Interviewer: What is the target?

Designer: It is a MIP18 family-like domain-containing protein from Chloroflexota, possibly just one domain of it. The site spans target loops at His19–Ile22, Pro50–Pro55 and Trp101–Gly103, plus helical residues including Gln57, Ile58 and Glu97. All structures and binding effects here are computed, not measured.

Interviewer: The target sequence is: MTNSELTKTILDALHKVEHPSIAASLLDLGMVRGIEINEEGKVDLTLVIPFPAIPEQIRTHMINSLAQAAKAVGGEIVSVQVEVMNDEEKQTFMVKEQANWRG

The starting antibody Fv is: VH: EVQLVESGGGLVKPGGSLRLSCAASGFTFSERFMNWVRQAPGKGLEWVGRIQPKTYGSPTDYAAPVKGRFTISRDDSKNTLYLQMNSLKSEDTAVYYCTTGDEDLDDQYSLAYWGQGTLVTVSS VL: QSVLTQPPSVSGAPGQRVTISCTGSSSSVGFLNIVYWYQQLPGTAPKLIIYGNDKRPSGVPDRFSASKSGPSASLAITGLQAEDEADYYCQSLFFGSTLLTVFGTGTKVTVL

This is the structural model for those sequences.
Amino acid sequence: MTNSELTKTILDALHKVEHPSIAASLLDLGMVRGIEINEEGKVDLTLVIPFPAIPEQIRTHMINSLAQAAKAVGGEIVSVQVEVMNDEEKQTFMVKEQANWRG
Amino acid sequence: EVQLVESGGGLVKPGGSLRLSCAASGFTFSERFMNWVRQAPGKGLEWVGRIQPKTYGSPTDYAAPVKGRFTISRDDSKNTLYLQMNSLKSEDTAVYYCTTGDEDLDDQYSLAYWGQGTLVTVSS
Amino acid sequence: QSVLTQPPSVSGAPGQRVTISCTGSSSSVGFLNIVYWYQQLPGTAPKLIIYGNDKRPSGVPDRFSASKSGPSASLAITGLQAEDEADYYCQSLFFGSTLLTVFGTGTKVTVL
């Protein structure tokens, strides 16, 4: 498998990680940015949360889900930064949240 | 010892307004997430809303049935939580509880301490 | 709109084990992220008995235990006693642009 194929495979796997409460992936909701994948499949990324006071268990669950998805296809997440959404990111998140609202 | 004491409940006509208060003591009120939960007679628990500490800008969250009609506020200088209820409906009839978490549990979203509740009756 | 479904009632004899399920709908809580359990004795305010999925606050007997898996959680009471006759509620969170608290429908435990 080429480095390009490994990178694409890891990215595809990360794209499938579902949000814990919304029927959409974390990447589709704009909750992940700055994905860097090296030649060995080592992954750095930033998790972007809508407000600072989320429960640690929810944060850890999302990080672990991303880590498990990468590991299943030969990647490894080695660094996760956590940041709060800026206004543009929050607006995009809210539009996509509403589009996946089920009631 | 943590204590929460609700007051302000009573009888009110549909379309009316009422303000509930919750006097808090025994913890650092200004740093605590505060919640309102209600229970209609003979029914289950229903979360009404939450207000976060000033550190986060005191943002509020509301359950859908009350959003736009109810307003949660806090006065940290008086250790008091408020619930302003407007446009009241018969389905708002319930015992209203003030509740908060326990900092020792490292969980801001648990509801570890509860007041005795105050009854709101919305009837014509 | 968001609801966690519990059985309306369960019963057991003293000394028996009872379990209470708590299940999220696909539209409100696809996966239970963090689950809490409350006991409400007749005429009293609720009491927290489980937090963080499976942890007991100080003073809650170890005959209360809980677990969760995916969209479902369970509270177990072993060594059932007359004083356990109460209503029981699960709680979870909906994490979105706001963080919502969601209660289960409630389960009455009867001690025979």

Numbering is sequential along each chain; I label binder residues VH or VL and leave target residues unlabelled. Round one pairs VL p.Ser27Ala with VL p.Gly96Asn. The serine grazes Arg102, and the glycine lies near Ile22, Phe93 and Glu97. What happens?

Designer: The modelled interaction gets much weaker. VL Asn96 hydrogen-bonds to Glu97, while VL Ala27 stays peripheral. These contacts don't explain the loss, and either change could be responsible.

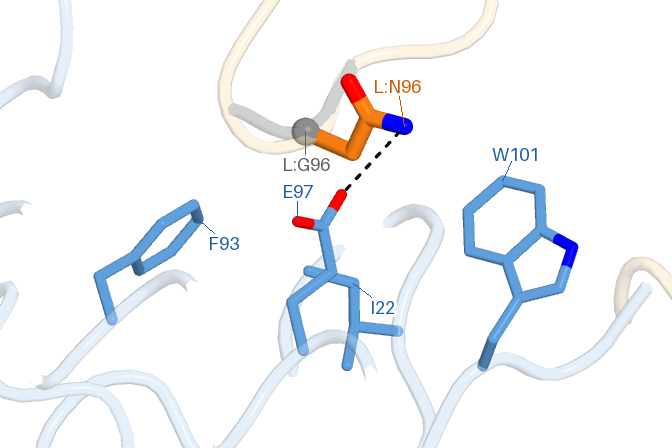
VL p.Gly96Asn near Ile22, Phe93, Glu97 and Trp101, with the old side chain gray, the new one orange and target residues blue. Each close-up shows one of several predicted models, with close polar atoms joined by dashes; the discussion ignores those that don't recur across predictions.

Interviewer: What about VL p.Leu99Tyr, in CDR-L3, where leucine rests against Phe51 and Pro55?

Designer: Predicted affinity decreases sharply, and no reliable pose emerges. A bulky, polar-tipped ring probably fits this nonpolar spot poorly.

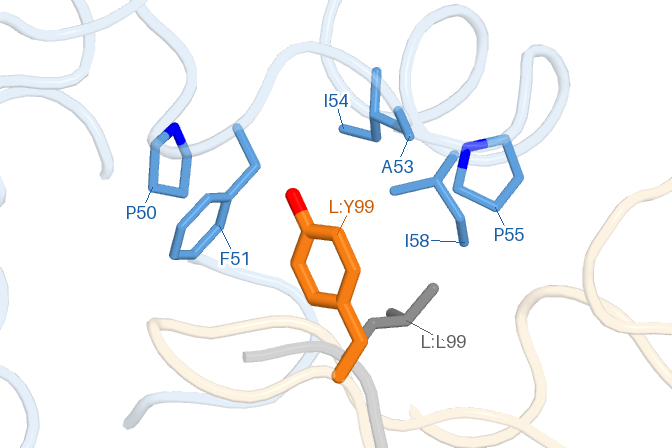
VL p.Leu99Tyr beside Phe51, Pro55 and Ile58.

Interviewer: In CDR-H3, VH Tyr109 touches Pro55 and hydrogen-bonds to the Ala53 backbone. How does VH p.Tyr109Phe fare?

Designer: It is predicted to improve binding, giving the best design so far. The hydrogen bond goes, the ring stays on Pro55, and VL Leu93 now meets that proline too. Perhaps the hydroxyl's bond doesn't repay the cost of shedding its water.

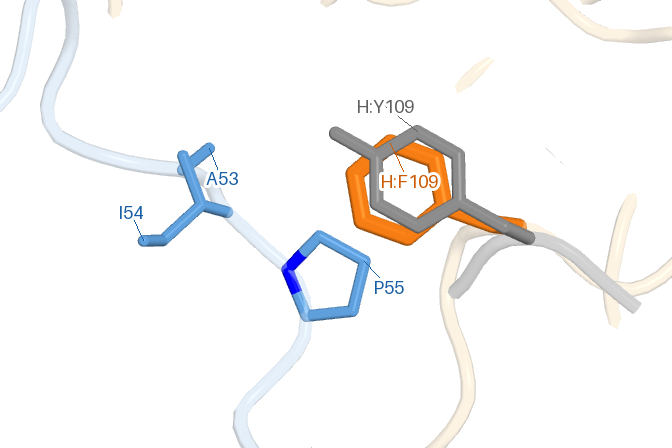
VH p.Tyr109Phe beside Ala53, Ile54 and Pro55.

Interviewer: Next come VL p.Leu93Asn and VL p.Leu99Ile. Both leucines contact Pro55, and VL Leu99 also reaches Phe51.

Designer: The modelled interaction becomes far weaker. VL Asn93 leaves Pro55, VL Ile99 loses Phe51, and the pose shifts, costing contacts with Pro52, Ala53 and Ile58. Reduced nonpolar cover is a plausible cause, though neither change is isolated.

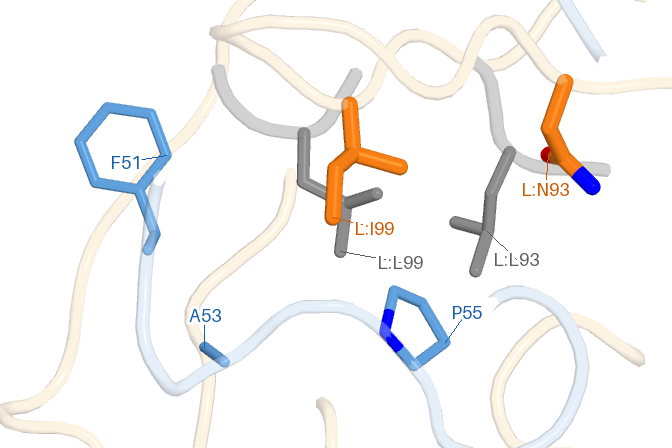
VL p.Leu99Ile and p.Leu93Asn with Phe51, Ala53 and Pro55.

Interviewer: And VL p.Ser27Tyr with VL p.Phe95Asp? The serine skims Arg102; the phenylalanine nestles among His19, Met31, Pro50, Phe51, Ile54, Ile58 and Met62.

Designer: The pair is predicted to impair binding severely, leaving no trustworthy pose. Burying a charge in that hydrophobic pocket is likely costly, but VL Ser27 also changes in round one's large loss, so it may contribute.

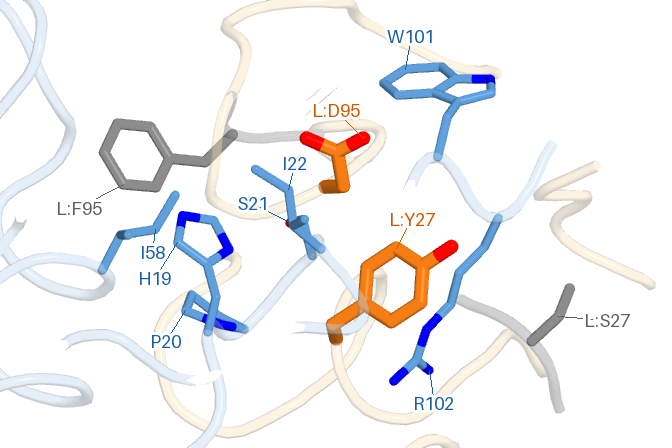
VL p.Phe95Asp and p.Ser27Tyr, laid onto the earlier design's pose, with His19, Ile58 and Arg102.

Interviewer: What does VL p.Ile34Val do, where isoleucine leans on Gln57?

Designer: Predicted affinity is essentially unchanged. Valine keeps that contact, so the extra carbon seems dispensable. We keep isoleucine.

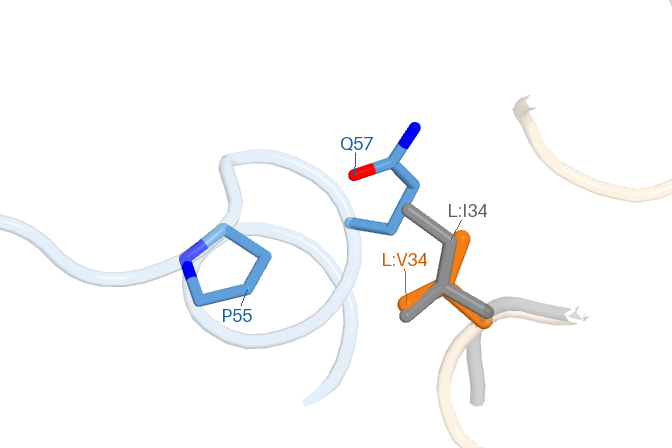
VL p.Ile34Val near Pro55 and Gln57.

Interviewer: Round seven combines VH p.Gln52Tyr, at the fringe of Ala53, with VL p.Phe95Leu in the hydrophobic pocket.

Designer: The modelled interaction holds steady, and neither is adopted. VH Tyr52 reaches Phe51 and Ala53. VL Leu95 retains His19, Phe51, Ile54 and Ile58 but loses Met31, Pro50 and Met62. Gains and losses may cancel.

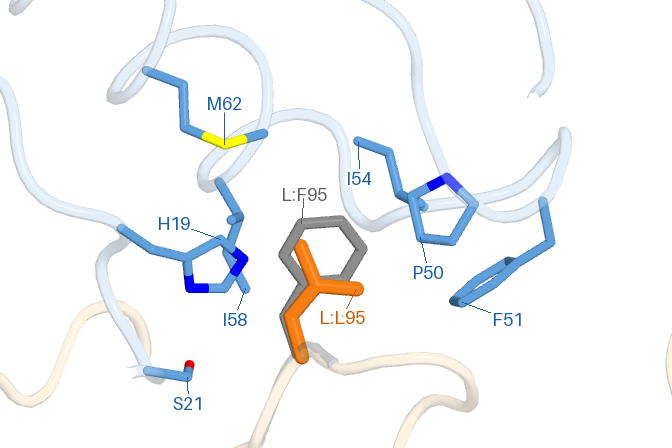
VL p.Phe95Leu among His19, Phe51, Ile54, Ile58 and Met62.

Interviewer: How about VL p.Thr98Asn and VL p.Leu100Asn? The threonine brushes Phe51, and the leucine has no lasting target contact.

Designer: Predicted affinity decreases. Neither asparagine alters the contacts, so any reason is speculative; CDR-L3's shape may be disturbed.

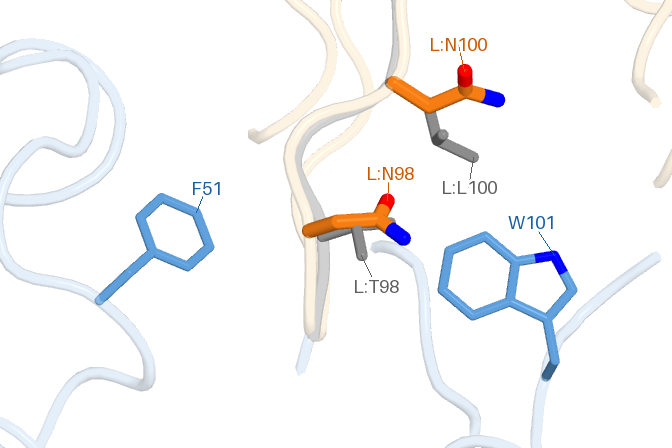
VL p.Thr98Asn and p.Leu100Asn with Phe51 and Trp101.

Interviewer: And VL p.Leu99Arg, replacing the leucine on Phe51 and Pro55?

Designer: The modelled interaction gets much weaker, with no dependable pose. A long, charged side chain presumably suits this greasy surface no better than tyrosine does.

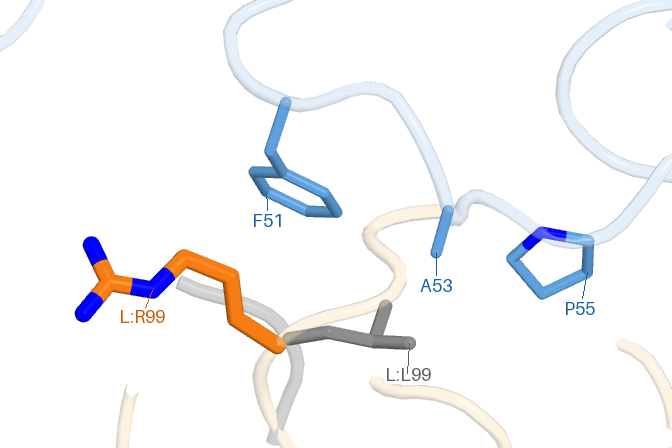
VL p.Leu99Arg, laid onto the earlier design's pose, near Phe51, Ala53 and Pro55.

Interviewer: Round ten brings VH p.Tyr56Asp and VL p.Asn33Ile. The tyrosine covers Pro52 and Ala53, and the asparagine touches Ile58.

Designer: Predicted affinity stays about level, so neither is kept. VH Asp56 loses steady contact, while VL Ile33 spreads across Pro20, Gln57, Ile58 and His61. One may offset the other.

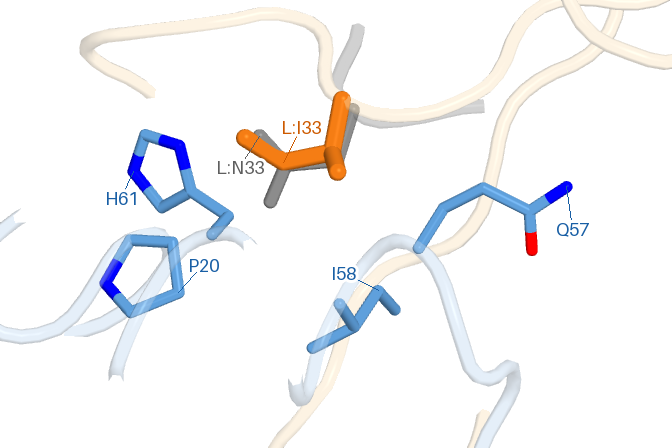
VL p.Asn33Ile with Pro20, Gln57, Ile58 and His61.

Interviewer: Suppose VL p.Asn33Ile, beside Ile58, comes instead with VL p.Phe31Leu, whose ring only grazes Pro20?

Designer: Predicted affinity increases, and both join the best design so far. VL Ile33 makes the same broad contact, and VL Leu31 forms a backbone-to-backbone hydrogen bond with Pro20. CDR-L1 seems to sit more snugly, though the credit can't be divided.

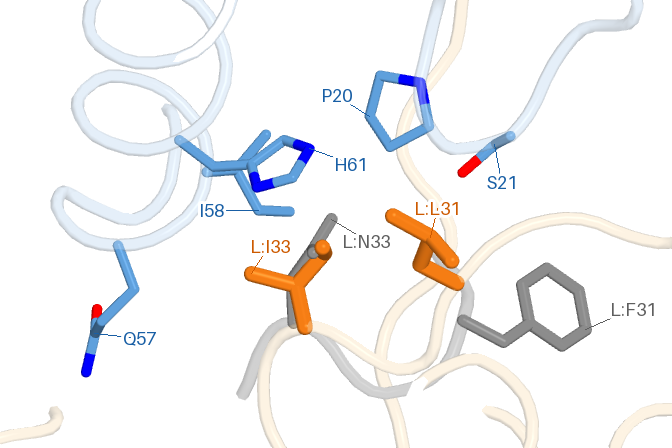
VL p.Asn33Ile and p.Phe31Leu with Pro20, Gln57, Ile58 and His61.

Interviewer: What follows from VH p.Tyr56Ile, at Pro52 and Ala53, plus VL p.Gly96Phe, loosely bordered by Ile22, Glu97 and Trp101?

Designer: The modelled interaction hardly moves, and we keep neither. VL Phe96 settles against Ser21, Ile22 and Trp101, but VH Ile56 only skims Ala53, and VL Phe95 loses its backbone bond to Ser21. This looks like another trade.

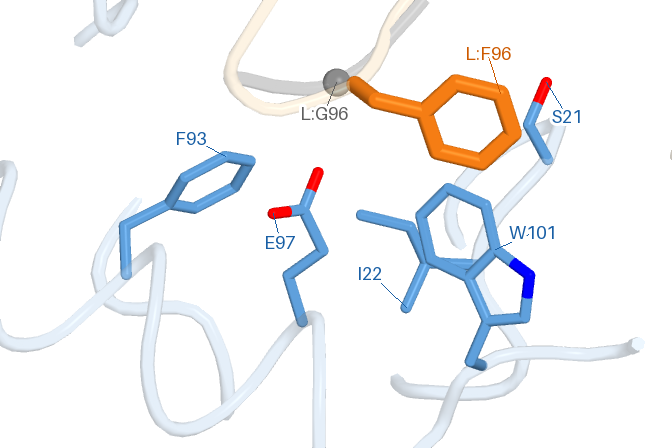
VL p.Gly96Phe near Ser21, Ile22 and Trp101.

Interviewer: Then there is VL p.Gly30Glu, at the edge of Pro20, with VL p.Ile34Leu, on Pro55 and Gln57.

Designer: Predicted binding is much the same, so both are dropped. The glutamate stays marginal and leucine preserves isoleucine's contacts, suggesting that VL position 34 accepts several aliphatic shapes.

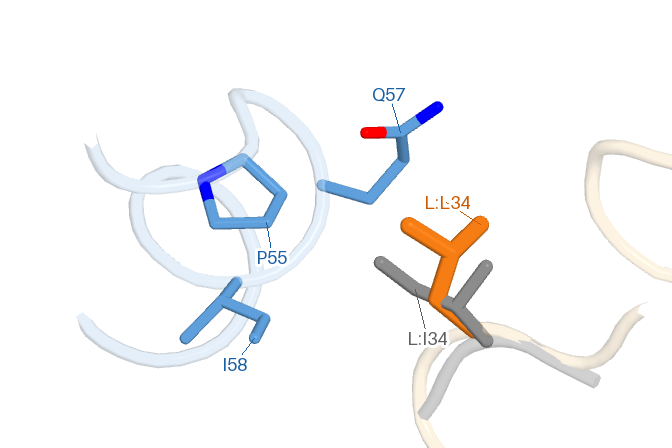
VL p.Ile34Leu beside Pro55, Gln57 and Ile58.

Interviewer: And VL p.Gly96His with VL p.Leu100Arg? The glycine lies near Ile22, and the leucine now touches Trp101.

Designer: There is no clear shift in predicted affinity, and neither stays. Both new residues meet Trp101, and histidine also reaches Ile22. Rings apparently fit at VL position 96, so bulk alone is unlikely to explain round one.

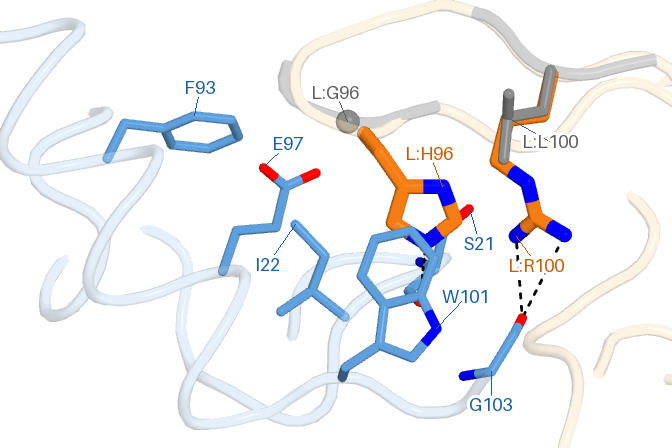
VL p.Gly96His and p.Leu100Arg with Ile22 and Trp101.

Interviewer: Round fifteen pairs VL p.Phe95Leu, in the pocket around Phe51 and Ile58, with VL p.Thr98Gln, just brushing Phe51.

Designer: The modelled interaction gets stronger, making this the best design so far. VL Leu95 contacts Phe51, Ile54 and Ile58, and its backbone bonds to His19 instead of Ser21. VH Phe109 gains Ile54, while VL Gln98 remains peripheral. The loop may seat better, but round seven shows no net gain with this leucine, so its partner or the altered CDR-L1 could matter.

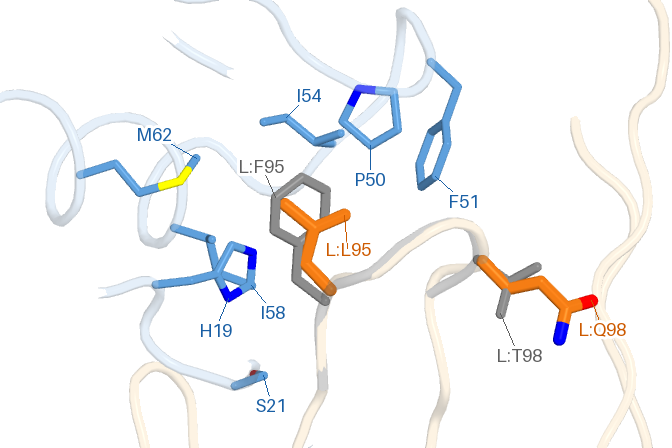
VL p.Phe95Leu and p.Thr98Gln with His19, Phe51, Ile54 and Ile58.

Interviewer: What about VL p.Ser28Asn and VL p.Phe94Tyr? The serine grazes Arg102 and Gly103; the phenylalanine lies on Ser21 and Trp101.

Designer: Predicted affinity holds level, and neither is retained. VL Asn28 reaches Trp101, and VL Tyr94 adds Ile22 and a hydrogen bond to Glu97. Contacts lost elsewhere, with Ile54 and Ile58, may counterbalance these.

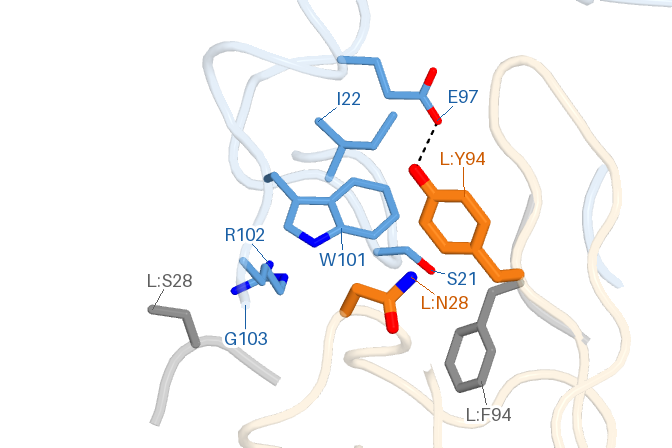
VL p.Phe94Tyr and p.Ser28Asn with Ile22, Glu97 and Trp101.

Interviewer: How do VL p.Ser26Phe, away from the target, and VL p.Leu99Phe, on Phe51 and Pro55, turn out?

Designer: Together they are predicted to impair binding. VL Phe26 finds no steady partner, and VL Phe99 keeps leucine's contacts. Earlier substitutions at VL position 99 make a poorer fit there plausible, though unproven.

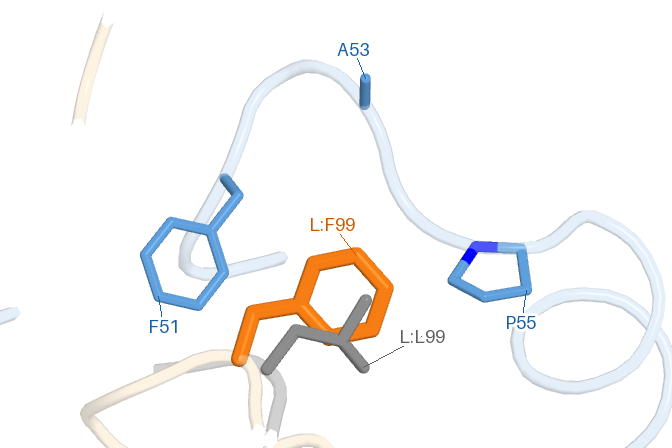
VL p.Leu99Phe beside Phe51, Ala53 and Pro55.

Interviewer: And VL p.Phe94Tyr alone, at Ser21 and Trp101?

Designer: The modelled interaction is about as strong as before, so phenylalanine stays. Tyrosine again gains Ile22 and the Glu97 bond, while VH Phe109 loses Ile54. The extra bond seemingly brings no net benefit.

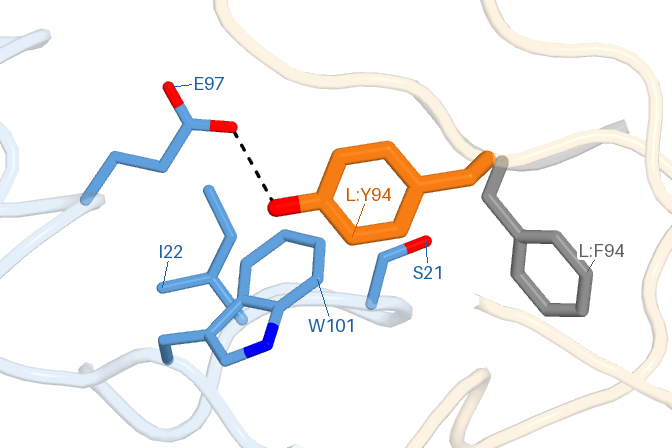
VL p.Phe94Tyr with Ser21, Ile22, Glu97 and Trp101.

Interviewer: Which design is best overall?

Designer: Round fifteen's, carrying VH p.Tyr109Phe and VL p.Phe31Leu, p.Asn33Ile, p.Phe95Leu and p.Thr98Gln. Its predicted affinity is far higher than the start's, and its modelled interface is confident.

Its sequence is: VH: EVQLVESGGGLVKPGGSLRLSCAASGFTFSERFMNWVRQAPGKGLEWVGRIQPKTYGSPTDYAAPVKGRFTISRDDSKNTLYLQMNSLKSEDTAVYYCTTGDEDLDDQFSLAYWGQGTLVTVSS VL: QSVLTQPPSVSGAPGQRVTISCTGSSSSVGLLIIVYWYQQLPGTAPKLIIYGNDKRPSGVPDRFSASKSGPSASLAITGLQAEDEADYYCQSLFLGSQLLTVFGTGTKVTVL

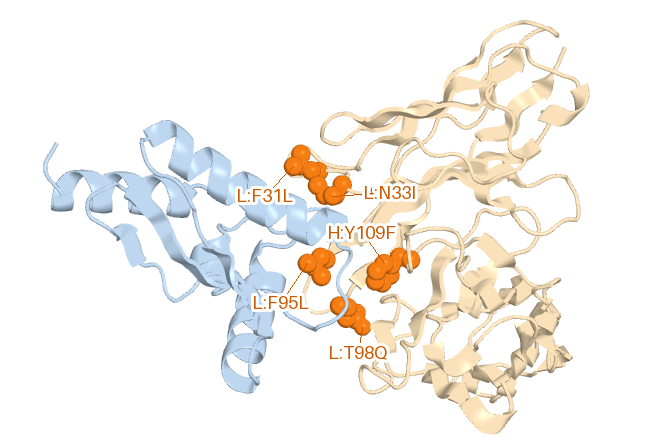
The final complex, target pale blue and binder pale orange, with side chains that differ from the start as orange spheres.

Interviewer: What does this target want from a binder?

Designer: The predictions favor nonpolar cover over Phe51, Ile54, Pro55 and Ile58: leucine or phenylalanine at VL 95, leucines at VL 93 and 99, and phenylalanine at VH 109. They also favor VL Leu31 with VL Ile33, along Pro20 and the neighbouring helix, and accept several aliphatic residues at VL 34. At the margins, the best design keeps VH Tyr56 on Pro52 and Ala53, VL Phe94 on Trp101, and VL Ser97 hydrogen-bonded to Glu97.

They argue against replacing VL Leu99 or putting charged or polar side chains in the hydrophobic centre, and suggest caution at VL Ser27. Added hydrogen bonds to Glu97 bring no predicted gain in these designs.